# Antibody variants against peptidoglycan-recognition protein SB2

The target is the N-acetylmuramoyl-L-alanine amidase domain of peptidoglycan-recognition protein SB2 from Drosophila simulans. The site consists mostly of loops, with short stretches of helix and strand. Structures and outcomes here are all computed, with no binding measurements behind them.

Target sequence: PVRLIIIHHTVTAPCFNPHQCQLVLRQIRADHMRRKFRDIGYNFLIGGDGRIYEGLGFGIRGEHAPRYNSQSIGIAFIGNFQTGLPPSQMLQAARTLIQIAVQRRQVSPNYSLVGHCQTKATACPG

Starting antibody Fv: VH: QVQLVQSGAEVKKPGASVKVSCKASGYTITDYTMNWMRQAPGQGLEWMGWINLRIRFTTYADKFQGRVTFTLDTSISTAYMELSRLRSDDTAVYYCAREFSLDRADAWILDIWGQGTLVTVSS VL: DVVMTQSPLSLPVTLGQPASISCRSSQSLVYSSGNNVLHWYLQKPGQSPQLLIYLASNRASGVPDRFSGSGSGTDFTLKISRVEAEDVGVYYCMQILDSTSTFGQGTKLEIK

Backbone model:
């Protein structure tokens, strides 16, 4: 089990239903593959519809946080949240996903939850 | 002037613990990950682990898991490495080193090293 | 765990002659950007290690151009075109691909 959960946002258009979100996922995967990733870099994504979308899933090392990929899972909120929090349904989906991850022993019960910028050796703007 | 200054040499008996300090000056200690290494007399460098000092997330080399702890006192800009249940083969010079990360370059280098702390474990 | 194997472990060299040190990893060190996350350090007698080459081939600041690094994937080489007296010390390759790091065993360069 990993000890770290790293939260990202995709800085893409939001999506509000499964059809829209699957399109966004395909776009993200294509972009990541252009950057030479083997697949989408996040383990899971959360749509504006409050649904959990599987990227790489559990058990596969992500490509979302250099230095931390093998010790973490990456969860990305679909959308741009540089200036505000995701809606409550997205936050609830993240909590549910984390509960499932702990229950399935994919994440340690004593995990740390951090934003992606907090893993960098620089100051992290608020 | 960026530097890391470590505590002085120590002599310990087997079974004891040692706590080596690493004081940062010239930069904000929590902005960088700190790595710890050791080097037994006449031997090569051995990586012991690292700590992200901002989030206090630690990674220990398997060999030291359960015996080593990395900590931080922010008020005095000092990181610590504590090694417990010392054995004679823990005799080594212990180093701290700052991990520098170039954005987008994937360069995680150890750019500034402390001067080293000799820990001698003998009966 | 990534194992780093250096050769030779002892390298006596005549002043002014070239030197070559090999480092092999048990798995590829190529990261997402295509960079090889492999660095070379030199520990001169009585000193702390200092960075020499980063990302397989880039010289650190202040490192003379007689030092060069090459290789990719699992096989890497450090070359010194003309060894000088100040080059004496132990050379280490180091991988920092993911959450853990590993040093090679070290190559002791001596003037014969």
């Amino acid at each position: 089990p990993v000890r770290l959960i790293i939260i990202h946002h995709t800085v893409t258009a939001p999506c509000f239903n499964p059809h829209q979100c699957q399109l966004v996922l395909r776009q993200i995967r294509a972009d990541h593959m252009r950057r030479k990733f083997r697949d989408i870099g996040y383990n899971f994504l959360i749509g504006g519809d409050g649904r959990i979308y599987e990227g790489l899933g559990f058990g596969i090392r992500g490509e979302h946080a250099p230095r931390y990929n093998s010790q973490s899972i990456g969860i990305a909120f679909i959308g741009n949240f540089q200036t505000g929090l995701p809606p409550s349904q997205m936050l609830q989906a993240a909590r549910t996903l984390i509960q499932i991850a702990v229950q399935r022993r994919q994440v340690s019960p004593n995990y740390s939850l951090v934003g992606h910028c907090q893993t960098k050796a620089t100051a992290c703007p608020g | 002037q960026v530097q890391l200054v470590q505590s002085g040499a120590e002599v310990k008996k087997p079974g004891a613990s040692v706590k080596v300090s690493c004081k940062a000056s010239g930069y904000t200690i929590t902005d960088y990950t700190m790595n710890w290494m050791r080097q037994a007399p006449g031997q090569g460098l051995e990586w012991m682990g690292w700590i992200n000092l901002r989030i206090r997330f630690t990674t220990y080399a398997d060999k030291f898991q359960g015996r080593v702890t990395f900590t931080l006192d922010t008020s005095i800009s000092t990181a610590y490495m504590e090694l417990s249940r010392l054995r004679s083969d823990d005799t080594a010079v212990y180093y701290c080193a700052r991990e520098f990360s170039l954005d987008r370059a994937d360069a995680w280098i150890l750019d500034i090293w402390g001067q080293g702390t000799l820990v001698t474990v003998s009966s | 765990d990534v194992v780093m194997t250096q050769s030779p472990l002892s390298l006596p060299v005549t002043l002014g002659q070239p030197a070559s040190i090999s480092c092999r990893s048990s798995q590829s060190l190529v990261y997402s950007s295509g960079n090889n996350v492999l660095h070379w350090y030199l520990q001169k007698p009585g000193q702390s290690p200092q960075l020499l080459i980063y990302l397989a081939s880039n010289r650190a600041s202040g490192v003379p151009d007689r030092f060069s690094g090459s290789g990719s994937g699992t096989d890497f080489t450090l070359k010194i075109s003309r060894v000088e007296a100040e080059d004496v010390g132990v050379y280490y390759c180091m991988q920092i691909l993911d959450s853990t790091s590993t040093f090679g065993q070290g190559t002791k360069l001596e003037i014969k």

Numbering is sequential along each chain. Antibody residues are marked VH or VL, and unmarked residues belong to the target. Each candidate is made from and compared with the template, the best design so far.

## The light-chain edge and neighbouring heavy-chain loops

What does VH I29F+W108N with VL S33Y do?

Result: It is expected to enhance affinity and becomes the template. VL S33 had no steady contact, whereas tyrosine lies against R35 and hydrogen-bonds to it. VH D106 also gains a salt bridge to R35. VH N108 gives up tryptophan's packing against P66 and R67, while VH position 29 stays off the target. The gains around R35 may explain the improvement, but no mutation is isolated.

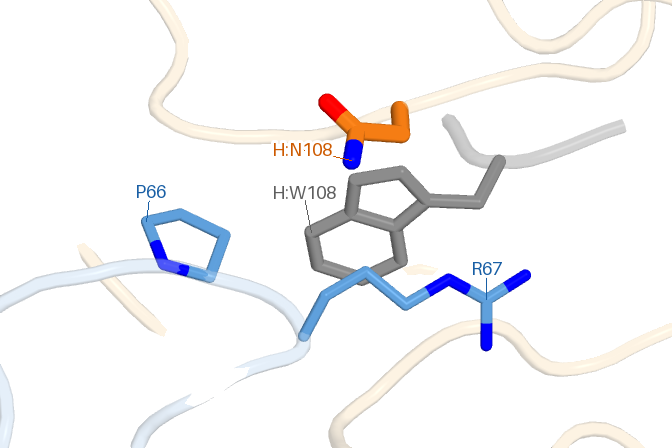
VH W108N near P66 and R67, with the old side chain gray, the new orange and target residues blue. Here and below, any dashes link polar atoms that lie close in one sampled model; a bond that most other predictions lack is treated as absent in the text.

How does VH D31Y with VL Y31D fare?

Result: It ranks lower. Aspartate loses the contacts VL Y31 made with F37, E63 and N69, and the salt bridge to R35 disappears. VH Y31 keeps the backbone bond to T122, so the light-chain loss seems the likelier cause.

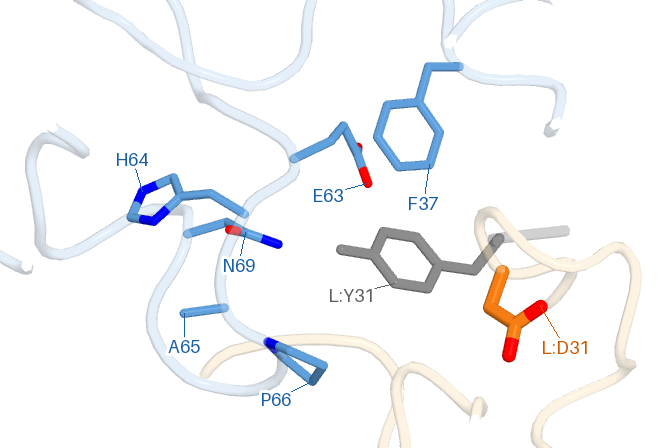
VL Y31D beside F37, E63, P66 and N69.

What follows from VH T33M+S101Q?

Result: The ranking is about the same. VH M33 reaches R67 and A121, and VH Q101 adds contacts with K120 and A123. Lost bonds to the C117 and Q118 backbone may offset these gains.

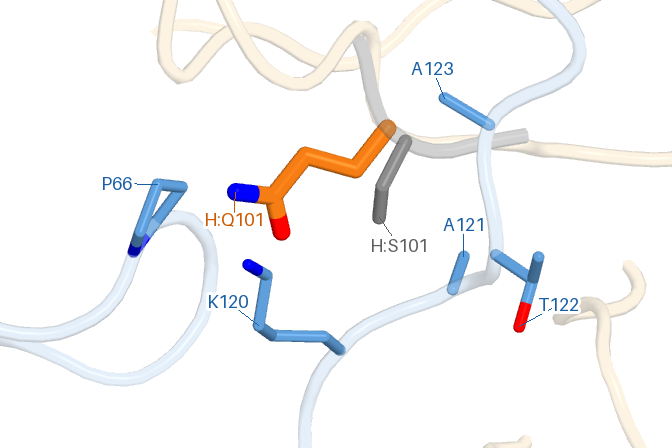
VH S101Q beside K120, A121 and A123.

Does VH F100T+D103E change anything?

Result: Little change is expected. VH position 100 only grazes A121 either way, and glutamate preserves the charge and K120 salt bridge of VH D103.

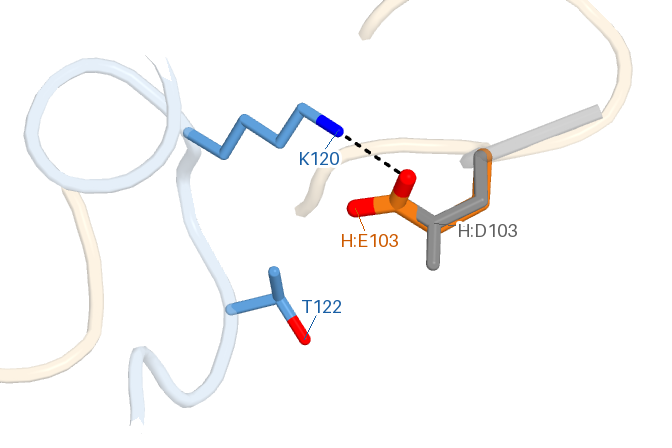
VH D103E near K120 and T122.

## CDR-H2

What happens with VH R54K?

Result: It ranks about level. Like arginine, lysine is long and positive, and it hydrogen-bonds to the backbone of C117, K120 and T122, though not Q118.

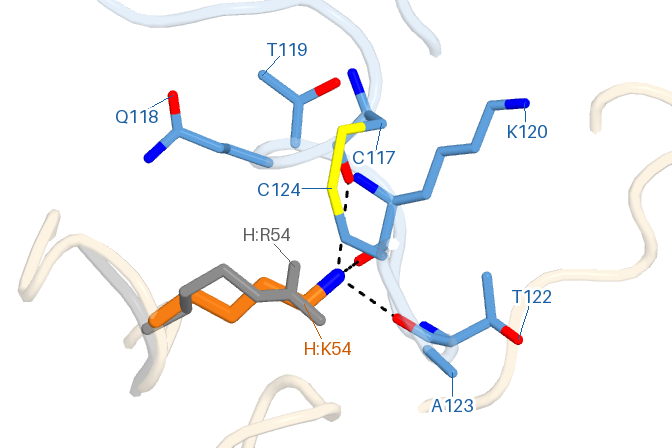
VH R54K beside target residues C117 to K120 and T122 to C124.

And with VH R54W?

Result: This is expected to reduce affinity. Tryptophan rests against C117 and Q118 but makes none of arginine's backbone bonds. Together with the lysine candidate, this suggests that the carbonyls around this helix end favor a flexible, positive hydrogen-bond donor.

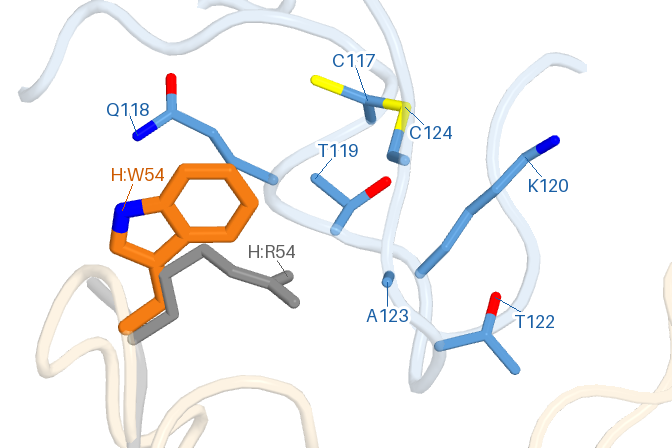
VH R54W near C117, Q118, K120 and T122.

How does VH F57S+T59L compare?

Result: It ranks far lower. Serine is too small to replace phenylalanine's packing against L4, Y68 and Q71, and leucine cannot make threonine's hydrogen bond to Q71. Either loss, or both, could be responsible.

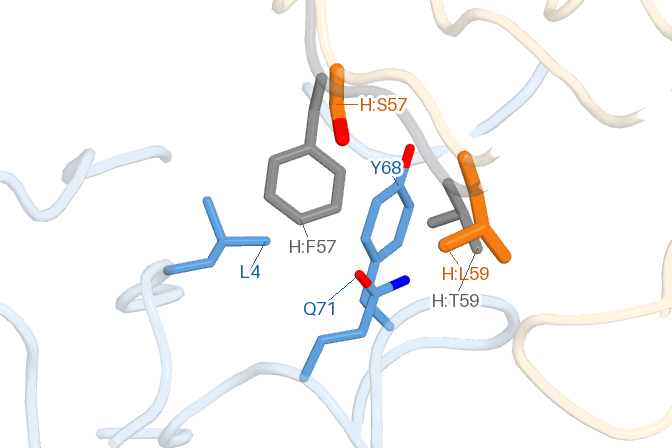
VH F57S+T59L beside L4, Y68 and Q71.

What about VH R54L+I55N+T59Y?

Result: It is expected to hurt greatly. The original residues bonded to the backbone around C117, covered V114 and Q118, and bonded to Q71. The candidate cannot be placed reliably on the target, so its new contacts are unknown.

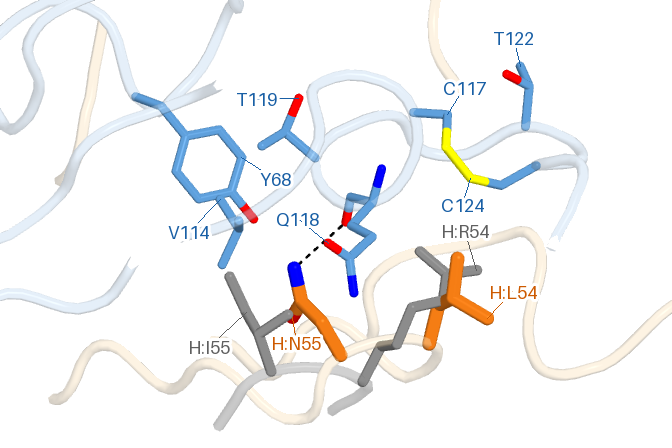
VH R54L+I55N with V114, C117, Q118 and T122.

## CDR-H3 and the light chain

Where does VH F100W with VL I96F rank?

Result: Lower than the template. VH W100 finds no steady contact, and VL F96 touches R67 as isoleucine did. The antibody shifts, and VH N35 loses its bond to R67, perhaps because the larger rings crowd the interface.

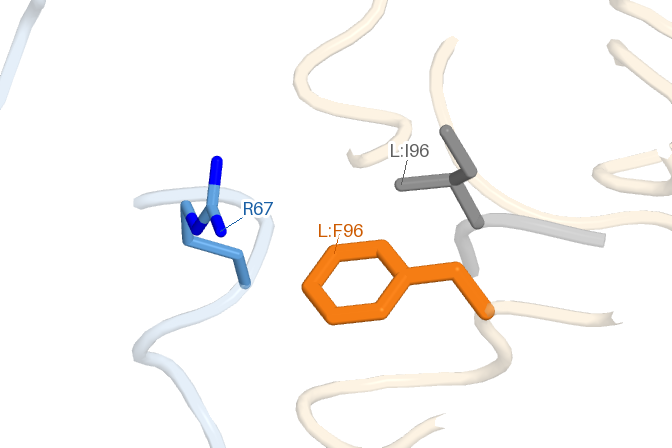
VL I96F beside R67.

What does VH F100E+D103Q with VL S32Q bring?

Result: No clear change in rank. VH Q103 replaces the K120 salt bridge with a hydrogen bond, and VL Q32 trades a bond to R35 for one to the E63 backbone. VH E100 remains peripheral. The new contacts may balance the losses, which include the R35 salt bridge.

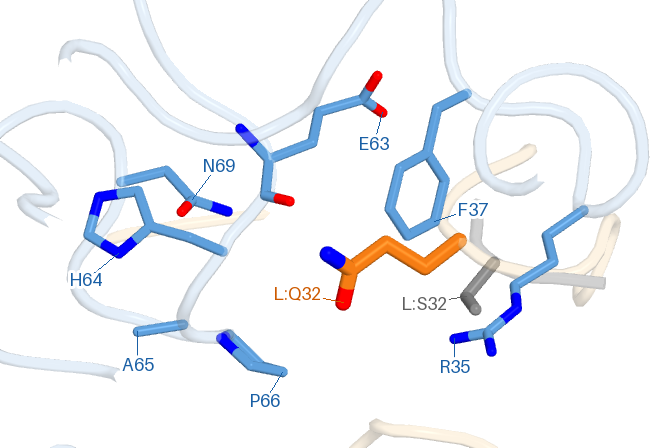
VL S32Q near R35, F37 and E63.

What is the effect of VH S101Y?

Result: It is expected to help and is carried forward. Tyrosine keeps the backbone-to-backbone bond with A121 and extends the packing to K120, plausibly because a ring suits lysine's long aliphatic stem. VH N52 also gains a bond to the T119 backbone.

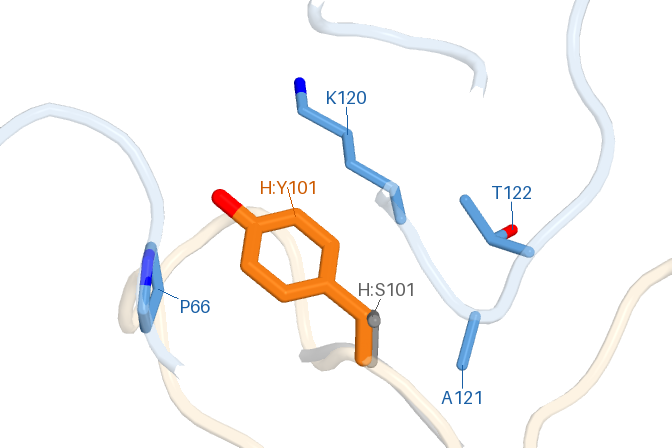
VH S101Y beside K120, A121 and T122.

## Around target Y68 and Q71

How does VH T33H+R54W+F57W fare?

Result: The candidate ranks lower. VH H33 adds bonds to Y68 and T119, and VH W57 retains phenylalanine's contacts, but VH W54 again forfeits the backbone bonds. That mutation hurt on its own, making it the leading suspect.

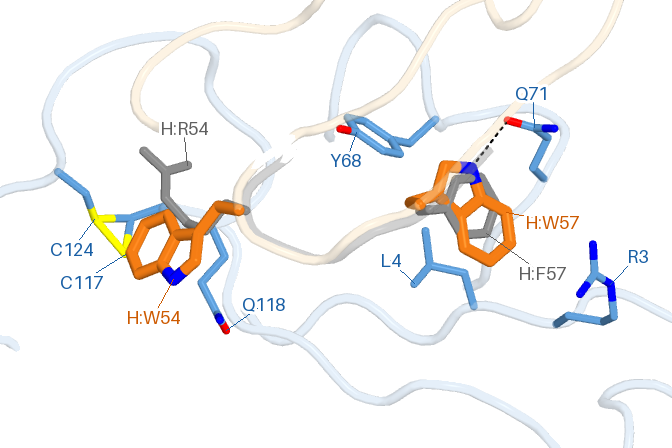
VH R54W+F57W with L4, Y68, Q71, Q118 and C124.

What comes of VH N52Y+F57L+Y101D?

Result: It is expected to reduce affinity sharply. VH L57 holds Y68 but loses R3, L4 and Q71. VH Y52 lacks asparagine's hydrogen bond to Y68. VH D101 gains a K120 salt bridge but drops the A121 backbone bond, and VH D31 leaves T122 and A123. The new charge pairing apparently cannot repay these losses.

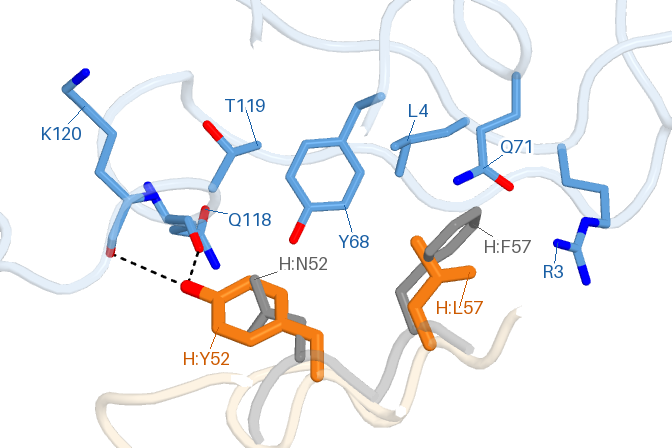
VH N52Y+F57L near R3, L4, Y68, Q71 and Q118.

How does VH F100T with VL S99A compare?

Result: It ranks slightly higher and becomes the template. VL A99 loses serine's bond to S70 while keeping the R67 backbone bond and Q71 contact. VH T100 still only brushes A121. These contacts do not explain the gain.

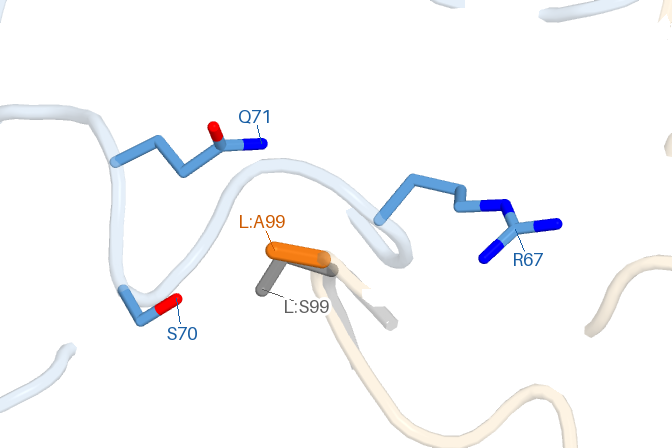
VL S99A beside R67, S70 and Q71.

## The target loop from K120 to C124

What does VH T33A+Y101F do?

Result: It is expected to hurt. VH F101 retains K120 and A121 but no longer reaches T122, and VH A33 loses a faint contact with Y68. Both mutations remove a hydroxyl, and their effects cannot be separated.

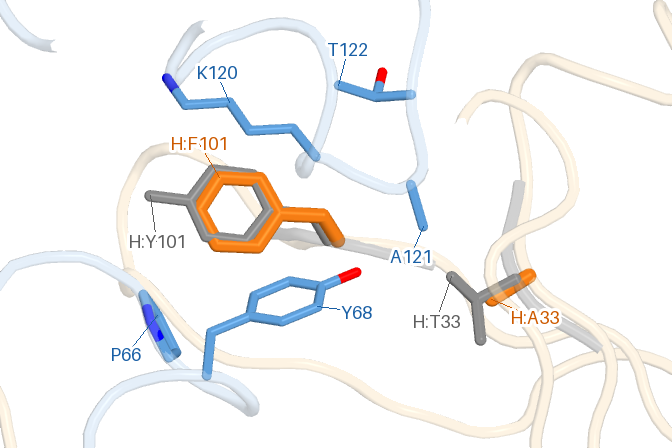
VH T33A+Y101F near Y68, K120, A121 and T122.

Where does VH D31S stand?

Result: It ranks slightly lower. The backbone bond to T122 survives, but the smaller serine no longer sits against T122 and A123. VH R54 also loses some bonds, suggesting a looser fit nearby.

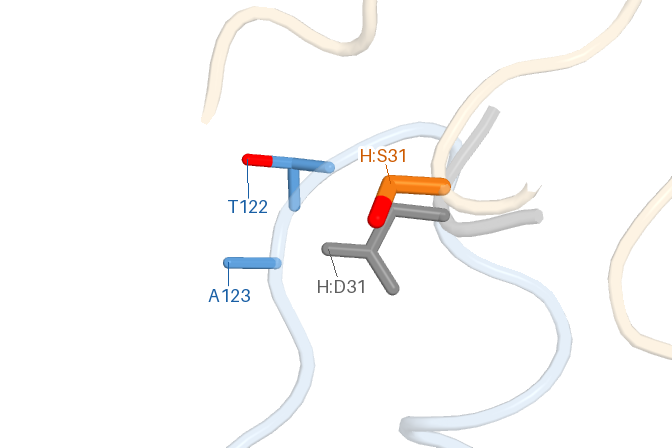
VH D31S beside T122 and A123.

What happens with VH Y32R?

Result: Predicted binding is about unchanged. Arginine leans on A121 as tyrosine did, so this contact seems not to require a ring.

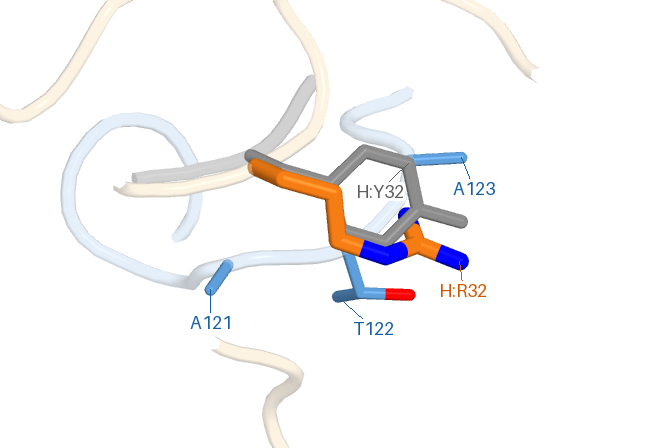
VH Y32R near A121, T122 and A123.

What about VH R54F+T100I+D106Q?

Result: This candidate ranks far lower. VH F54 touches Q118 without arginine's backbone bonds, neutral VH Q106 loses the R35 salt bridge, and VH I100 makes no steady contact. Removing polar anchors at separate patches probably compounds the damage.

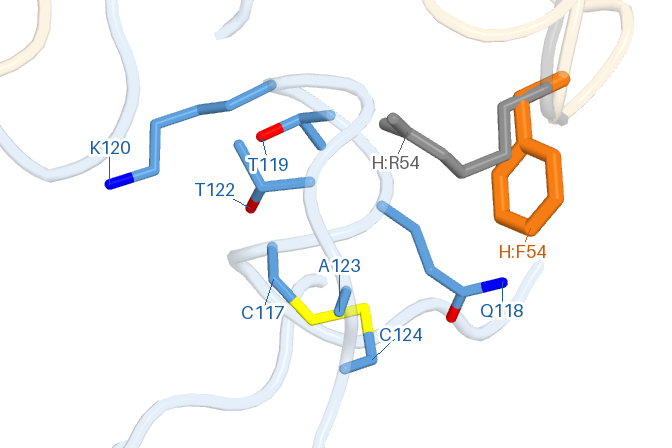
VH R54F beside C117, Q118, K120 and T122.

## The whole interface

The best design carries VH I29F+F100T+S101Y+W108N and VL S33Y+S99A. It ranks far higher than the start, and its interface is predicted with confidence.

Final sequence: VH: QVQLVQSGAEVKKPGASVKVSCKASGYTFTDYTMNWMRQAPGQGLEWMGWINLRIRFTTYADKFQGRVTFTLDTSISTAYMELSRLRSDDTAVYYCARETYLDRADANILDIWGQGTLVTVSS VL: DVVMTQSPLSLPVTLGQPASISCRSSQSLVYSYGNNVLHWYLQKPGQSPQLLIYLASNRASGVPDRFSGSGSGTDFTLKISRVEAEDVGVYYCMQILDATSTFGQGTKLEIK

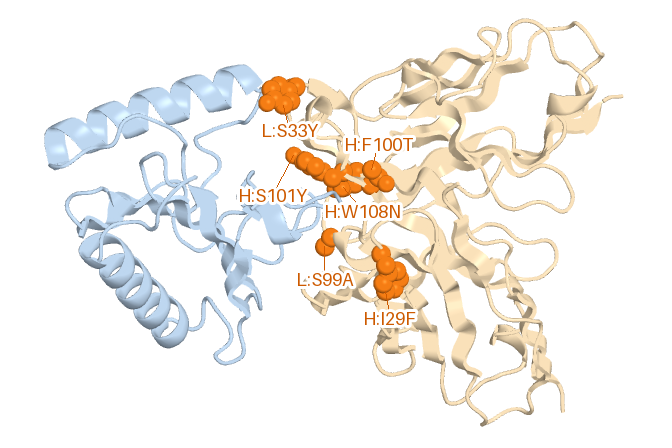
The final complex, with the target pale blue, the antibody pale orange and side chains that differ from the start as orange spheres.

The predictions favor a long, positive donor, arginine or lysine, at VH 54 for the backbone around C117 to T122, and tyrosine at VH 101 against K120 and A121. Aspartate is slightly preferred to serine at VH 31.

Evidence from combined mutations also points to an aromatic ring at VH 57 over L4, Y68 and Q71, tyrosines at VL 31 and VL 33 near F37 and R35, and possibly an acid at VH 106. VH W50, VH E99 and VL D98 surround R67 but were never varied.

VH 32 and VH 103 tolerate the substitutions tried. The changes to avoid are hydrophobic residues at VH 54, smaller side chains at VH 57, aspartate at VL 31, and added bulk at VH 100 and VL 96 together.